User: The target is an Rrf2 family transcriptional regulator.

Target sequence: MMPLSHRSLLAVAAVVDIALHARPSPVAAKFLAARHDLPPRHLETMLQALVRAGILKGVRGPRGGYELARERRRITAGDIARAAMQETSDETTPLPQSRLIDEVVGPALRRATDAFLGELDSVTVEDLCRQSEQKSVFGEIAQRADFTI

Starting nanobody, numbered sequentially along the chain: QVQLQESGGGLVQAGGSLTLSCAVSGLTFIIPRMGWFRQAPGKEREFVAAILVGSGRTYYTDSVKGRFTISRDNAKNTVFLQMNSLKPEDTAVYYCAAAQFALTDDYDLWEEYAYWGQGTQVTVSS

Modelled complex:
Amino acid sequence: MMPLSHRSLLAVAAVVDIALHARPSPVAAKFLAARHDLPPRHLETMLQALVRAGILKGVRGPRGGYELARERRRITAGDIARAAMQETSDETTPLPQSRLIDEVVGPALRRATDAFLGELDSVTVEDLCRQSEQKSVFGEIAQRADFTI
Amino acid sequence: QVQLQESGGGLVQAGGSLTLSCAVSGLTFIIPRMGWFRQAPGKEREFVAAILVGSGRTYYTDSVKGRFTISRDNAKNTVFLQMNSLKPEDTAVYYCAAAQFALTDDYDLWEEYAYWGQGTQVTVSS
């Protein structure tokens, strides 16, 4: 089972990529997979989870793909991480009943989880898009983004 | 599945206080923002207060500022609304709500909340 931080990293990266490249057409999963050297099927599963979470929307057709379902200034890295964590949590075995877990360990880890996600909630998709452009991470994309606007 | 259950409503005299609680249960779900809304008979559902779970930042409608306090017990996954200096105009069914997204320009729009409790009646007598 992949670590949650790995899944969250890929999910955030995919959303930022789509935010930058979804013009003039939505980003097809195969192009996204090629840019990040990932098998398209693994990426499709993650993209569908992001659609279910309301972060992305799918567009059908030969020029179809994915685009943001919400303005990039209104999506946080925390929102994306929650969507990734929700998918994993649906597959986990229920915890045993324990007063130690319920009253001591669980609350402590919940506080840590809330703090981690709270920090990610200070970082928007817009912030990451701007940082990507400032650092020329997608050199060709900067010219492509000018073309598509 | 996330379930929200309000409690603590009732009848109180003007100038009195009540504390509403909202217990969050169901599958493990990480909620970024919680809110309280209210609806008086014949009126639209209106925003009362919201809290960002991670940062603790709070928001209030103007008519309750200084009188109501939203808080969360991170250890118990419970959200509270402390209502002080209650007025007859505060009479309503109060709903706990949970959002899917942390940020919104529209934290006061009920459409920005995905999950809702059944509501608890608060009645403030003159």

Expert: All structures and binding effects here are computed rather than measured, so they may be mistaken.

User: The first candidate changes the binder's D to V at position 105, in CDR3. What happens?

Expert: Predicted binding is essentially unchanged. D105 forms a salt bridge with the target's R73, whereas the uncharged valine makes no lasting contact. That bridge therefore seems dispensable in this setting. The starting sequence remains the best design so far.

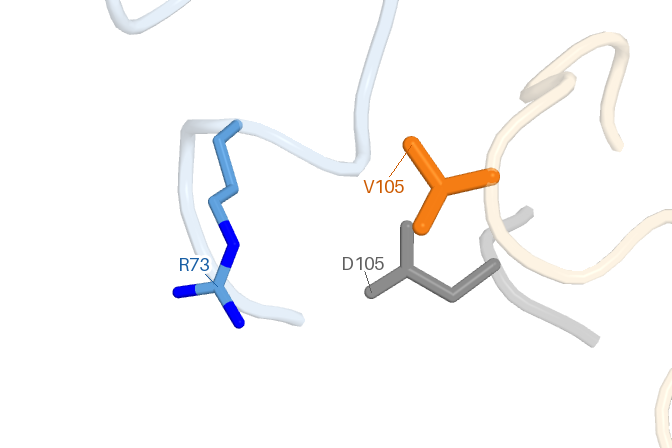
D to V at binder position 105 near target R73, with the old side chain gray, the new one orange and target residues blue. These views use one predicted model apiece and draw its polar contacts as dashes; the discussion ignores those that don't recur across predictions.

User: What about P to Q at position 32, in CDR1?

Expert: Predicted binding is much weaker, so proline stays. P32 rests against the target's R82, but with glutamine the binder has no reliable placement. Proline's compact ring restricts the backbone, and a longer, flexible side chain may sacrifice both the local fit and the shape of the loop.

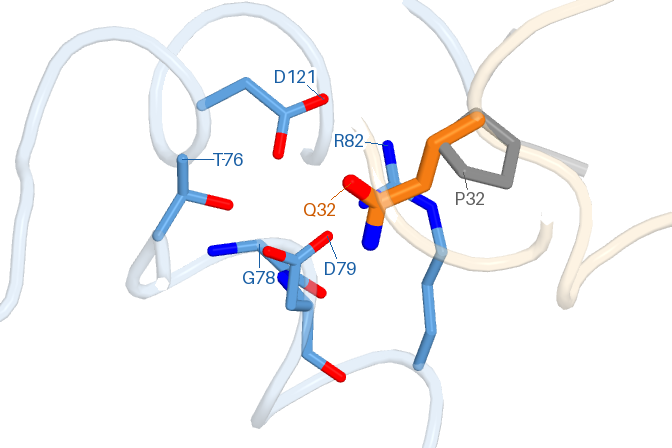
P to Q at position 32, overlaid on the earlier design's pose, with target D79, R82 and D121.

User: And G to I at the binder's position 54, in CDR2?

Expert: This is expected to reduce affinity sharply, and it is dropped. The glycine only grazes the target's D114 and G118, and the isoleucine version cannot be positioned with confidence. There may be too little room beside this target helix for a bulky, branched side chain.

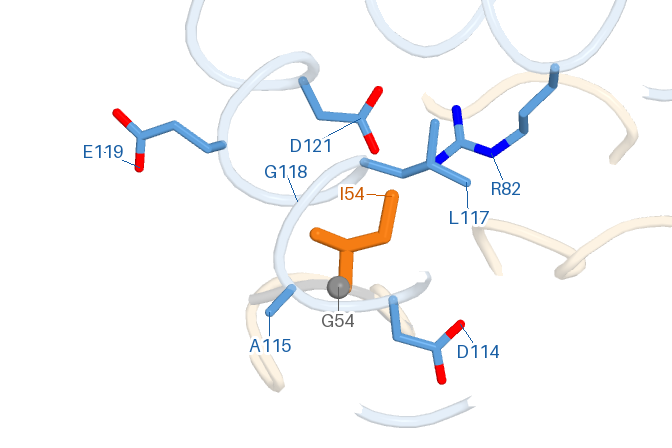
G to I at binder position 54, overlaid on the earlier design's pose, with target D114, L117 and G118.

User: How does L to G at position 103, in CDR3, fare?

Expert: It is superior by the score and becomes the best design so far. L103 lies against the target's T76 and hydrogen bonds through its backbone to target R70. Glycine gives up the T76 contact, keeps the R70 bond and adds a backbone bond to target D79. Removing the side chain plausibly lets the loop settle into a better fit.

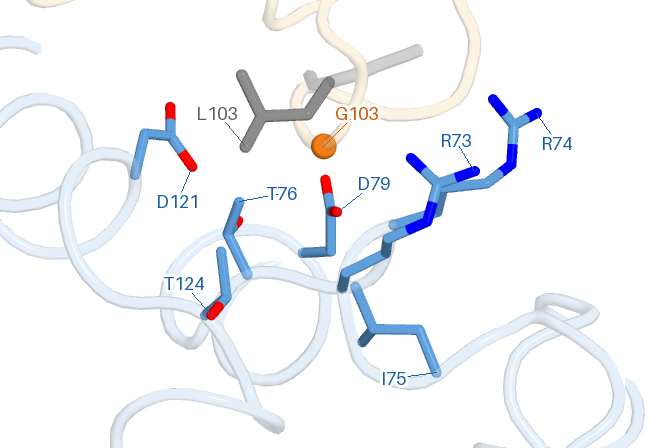
L to G at position 103, with target residues including R74, T76 and D79.

User: With G103 in place, what does G to S at the binder's position 54 do?

Expert: It is predicted to be harmless, though it brings no gain and is not kept. Glycine brushes the target's D114, A115 and G118, while serine sits more firmly against D114 and L117. Elsewhere, the binder's framework R72 loses its salt bridge to target D114, and binder G103 loses its backbone bonds to target R70 and D79. These changes may offset one another. A small side chain appears to fit where isoleucine does not.

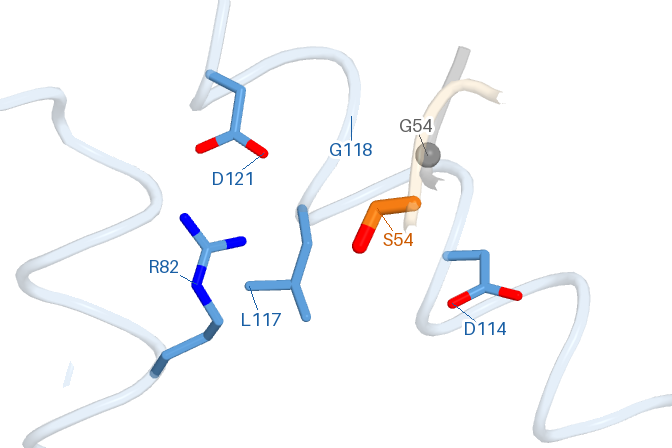
G to S at binder position 54, with target D114, L117 and G118.

User: What follows from T to V at position 104, in CDR3?

Expert: Predicted binding stays about level, and threonine is retained. T104 has no persistent contact, and the similarly sized valine only skims the target's R73, T76 and T124. Binder D106 gains a salt bridge to target R70, while binder G103 loses its backbone bonds to R70 and D79. The loop seems to trade interactions without net benefit.

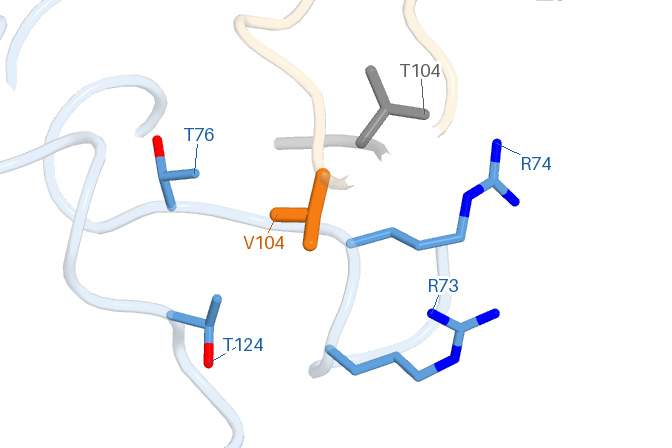
T to V at position 104, with target R73, T76 and T124.

User: What about E to D at position 112, also in CDR3?

Expert: Predicted binding is improved, making this the best design so far, with both G103 and D112. Glutamate forms salt bridges with the target's R70 and R74, while the shorter aspartate reaches only R74. Binder D105 now also lies against R74, and binder F29 loosens its contact with target Q86. The shorter acid may seat the loop better around R74, but the contacts alone do not clearly explain the gain.

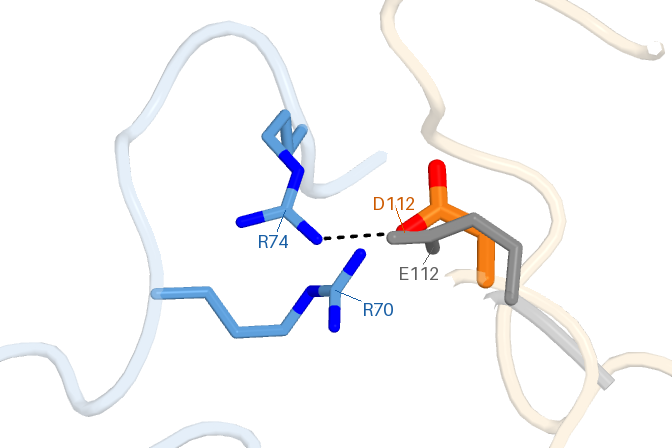
E to D at position 112, with target R70 and R74.

User: On that design, what is the effect of A to V at position 102, in CDR3?

Expert: The candidate is far inferior by the score, so alanine stays. A102 bonds through its backbone to the target's D79 and nestles against D121. Valine keeps both interactions and also presses on target T76, so no lost contact accounts for the drop. Its branched side chain may crowd a space suited to a methyl group.

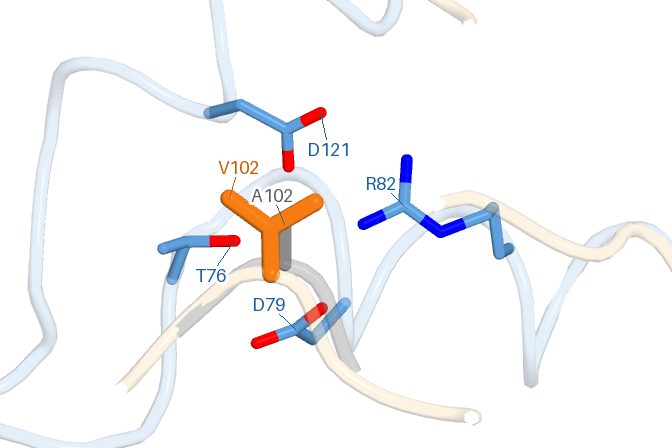
A to V at position 102, with target T76, D79 and D121.

User: And D to E at position 105?

Expert: This substitution is predicted to be harmful and is set aside. D105 pairs with the target's R73 and rests against R74, whereas glutamate holds no stable contact despite having the same charge. Binder F29 regains its contact with target Q86. Since valine lost the R73 bridge without penalty, that loss is an incomplete explanation. The longer side chain may fit poorly, or the position may matter more now that G103 and D112 are present.

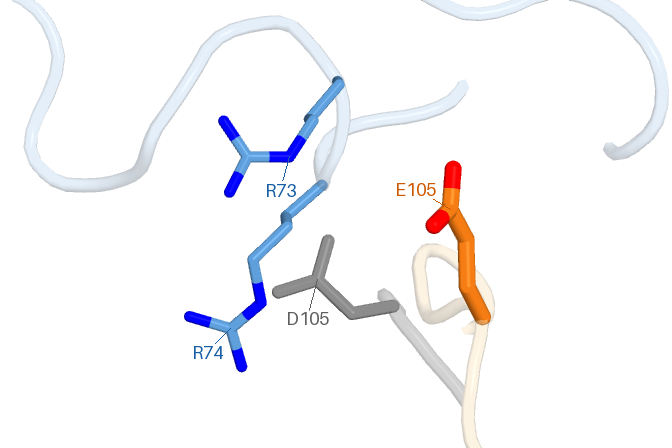
D to E at position 105, with target R73 and R74.

User: What does T to Y at position 28, in CDR1, do?

Expert: It leaves predicted binding about the same and is not carried forward. Both residues hydrogen bond to the target's Q86 through the backbone. An interaction of that kind needs no particular side chain, which probably explains why a large aromatic ring makes so little difference.

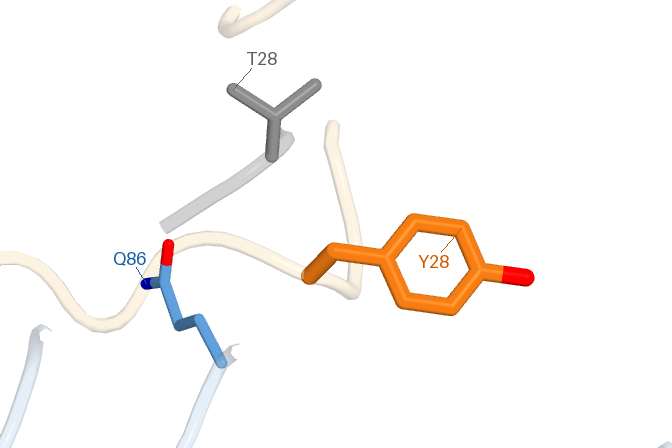
T to Y at position 28, with target Q86.

User: How about P to K at position 32?

Expert: Lysine is expected to reduce affinity greatly, and proline is kept. In place of proline's contact with the target's R82, there is no dependable bound arrangement. A positive charge beside arginine could be unfavorable, but neutral glutamine also fares badly, so losing proline's shape is the more general inference.

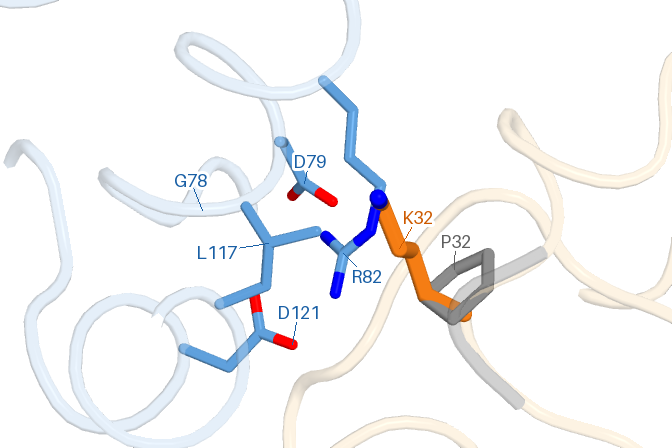
P to K at position 32, overlaid on the earlier design's pose, with target D79, R82 and D121.

User: And P to N at the same position?

Expert: Predicted binding is much weaker, leaving the best design so far as it is. Proline sits against target R82, while the asparagine version has no trustworthy placement. Asparagine is shorter than glutamine or lysine, so excess length is unlikely to be the whole problem. Together, these substitutions suggest that the rigid, nonpolar ring matters.

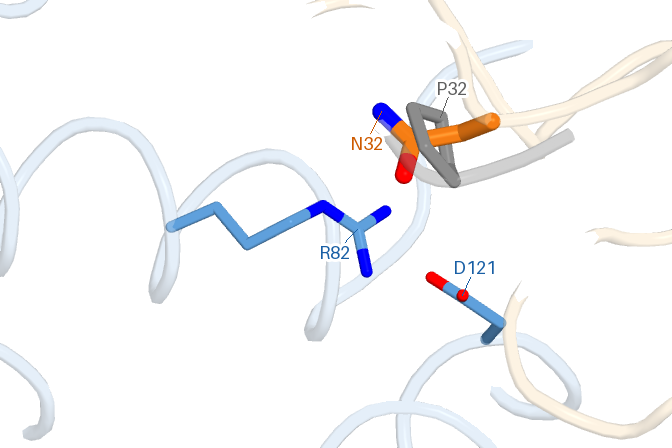
P to N at position 32, with target R82 and D121.

User: What happens with F to Y at position 29, in CDR1?

Expert: Predicted binding is effectively unchanged, and phenylalanine stays. F29 makes only glancing contact with the target's Q86, and tyrosine lightly touches Q86 and S89. The neighboring binder residue I30 loses its contact with target R82. Position 29 seems to lie at the rim of the interface, where an added hydroxyl has little to do.

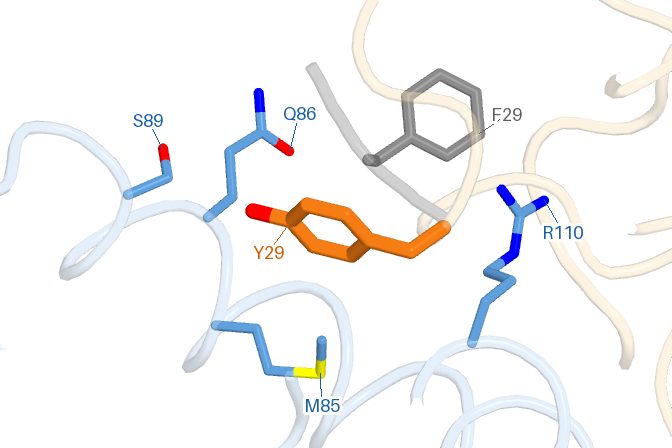
F to Y at position 29, with the old binder overlaid on the new pose, near target Q86 and S89.

User: What about F to E at position 101, in CDR3?

Expert: It is predicted to be very harmful and is discarded. The F101 ring lies against the target's G54, R70 and D79, but glutamate leaves the binding position uncertain. Although an acid could in principle pair with R70, it removes a broad nonpolar surface and brings negative charge near D79. Either effect could contribute.

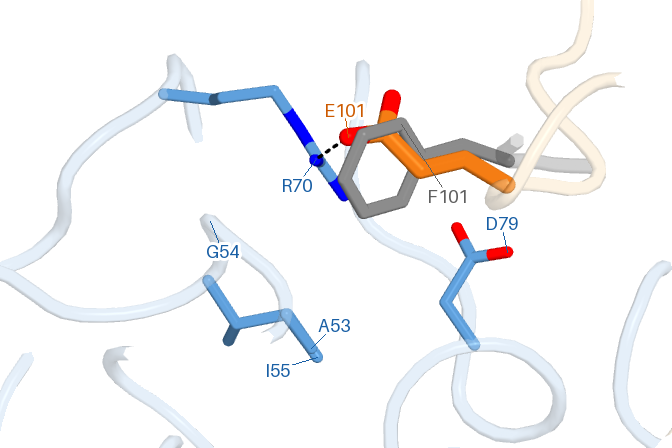
F to E at position 101, with target G54, R70 and D79.

User: And F to L at position 101?

Expert: Leucine is inferior by the score, though less so than glutamate, and phenylalanine is retained. It keeps the contacts with target R70 and D79 but touches I55 instead of G54. Binder Q100 now rests on target A53 instead of bonding to its backbone, and binder T28 loses its bond to target Q86. Binder F29 gains contact with Q86, and binder D105 gains a salt bridge to target R74. Nonpolar character appears to preserve part of the fit, while a flat aromatic ring probably fills the site better.

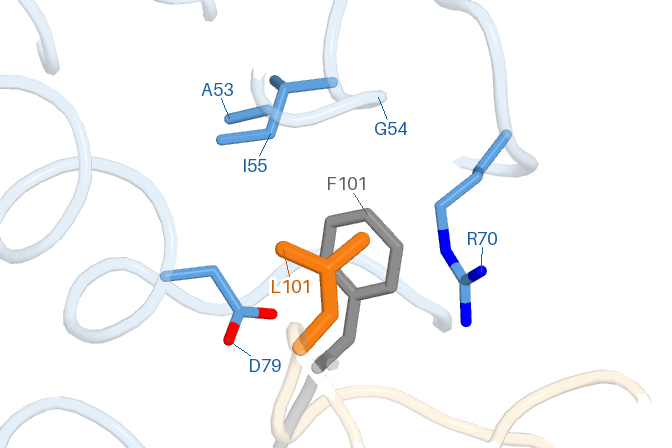
F to L at position 101, with target G54, I55, R70 and D79.

User: What does F to N at position 29 do?

Expert: Predicted binding holds roughly steady, so the substitution is not adopted. Phenylalanine just brushes the target's Q86, whereas asparagine hydrogen bonds to it. Meanwhile, binder T28 loses its backbone bond to Q86. This looks like an even exchange at a tolerant position.

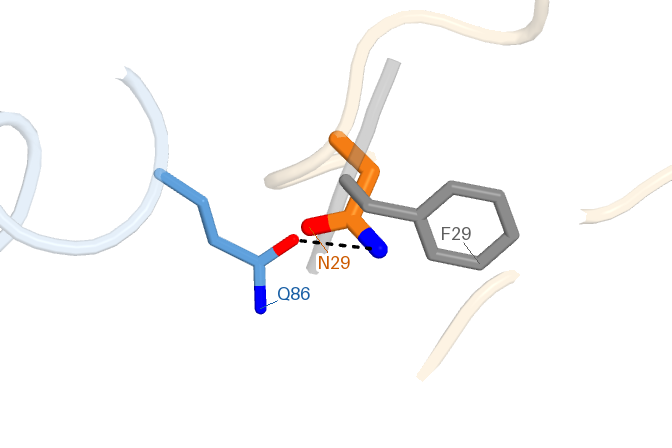
F to N at position 29, with target Q86.

User: Which design is best overall?

Expert: It is the one with L to G at position 103 and E to D at position 112. Its predicted binding is much stronger than that of the start, and its modelled interface is moderately confident.

Final sequence: QVQLQESGGGLVQAGGSLTLSCAVSGLTFIIPRMGWFRQAPGKEREFVAAILVGSGRTYYTDSVKGRFTISRDNAKNTVFLQMNSLKPEDTAVYYCAAAQFAGTDDYDLWEDYAYWGQGTQVTVSS

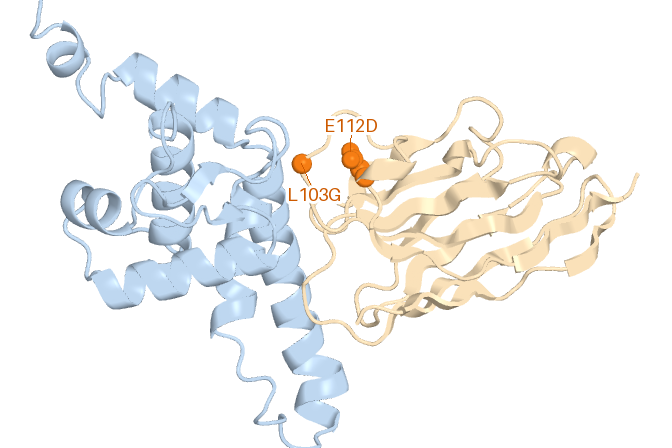
The whole final complex, with the target pale blue, the binder pale orange and the substituted positions 103 and 112 as orange spheres.

User: What does this target want from a binder?

Expert: The predictions favor a closely fitting CDR3, with aromatic F101 against the target's G54, R70 and D79, followed by small A102 and G103 whose backbones bond to that surface. They prefer aspartate to glutamate at binder position 112, beside target R74, and at 105, beside R73 and R74, although valine at 105 is tolerated in the starting design.

In CDR1, they favor proline at 32 against target R82, and in CDR2, glycine or serine at 54. Binder I30, R72, N74 and Q100 also contact the target, but no candidate tests them. Binder positions 28, 29 and 104 accept the substitutions tried without gain.

The changes to avoid, by these predictions, are replacing P32 with a polar or charged residue, putting branched bulk at binder position 54 or 102, lengthening the acid at 105, and giving up the aromatic ring at 101.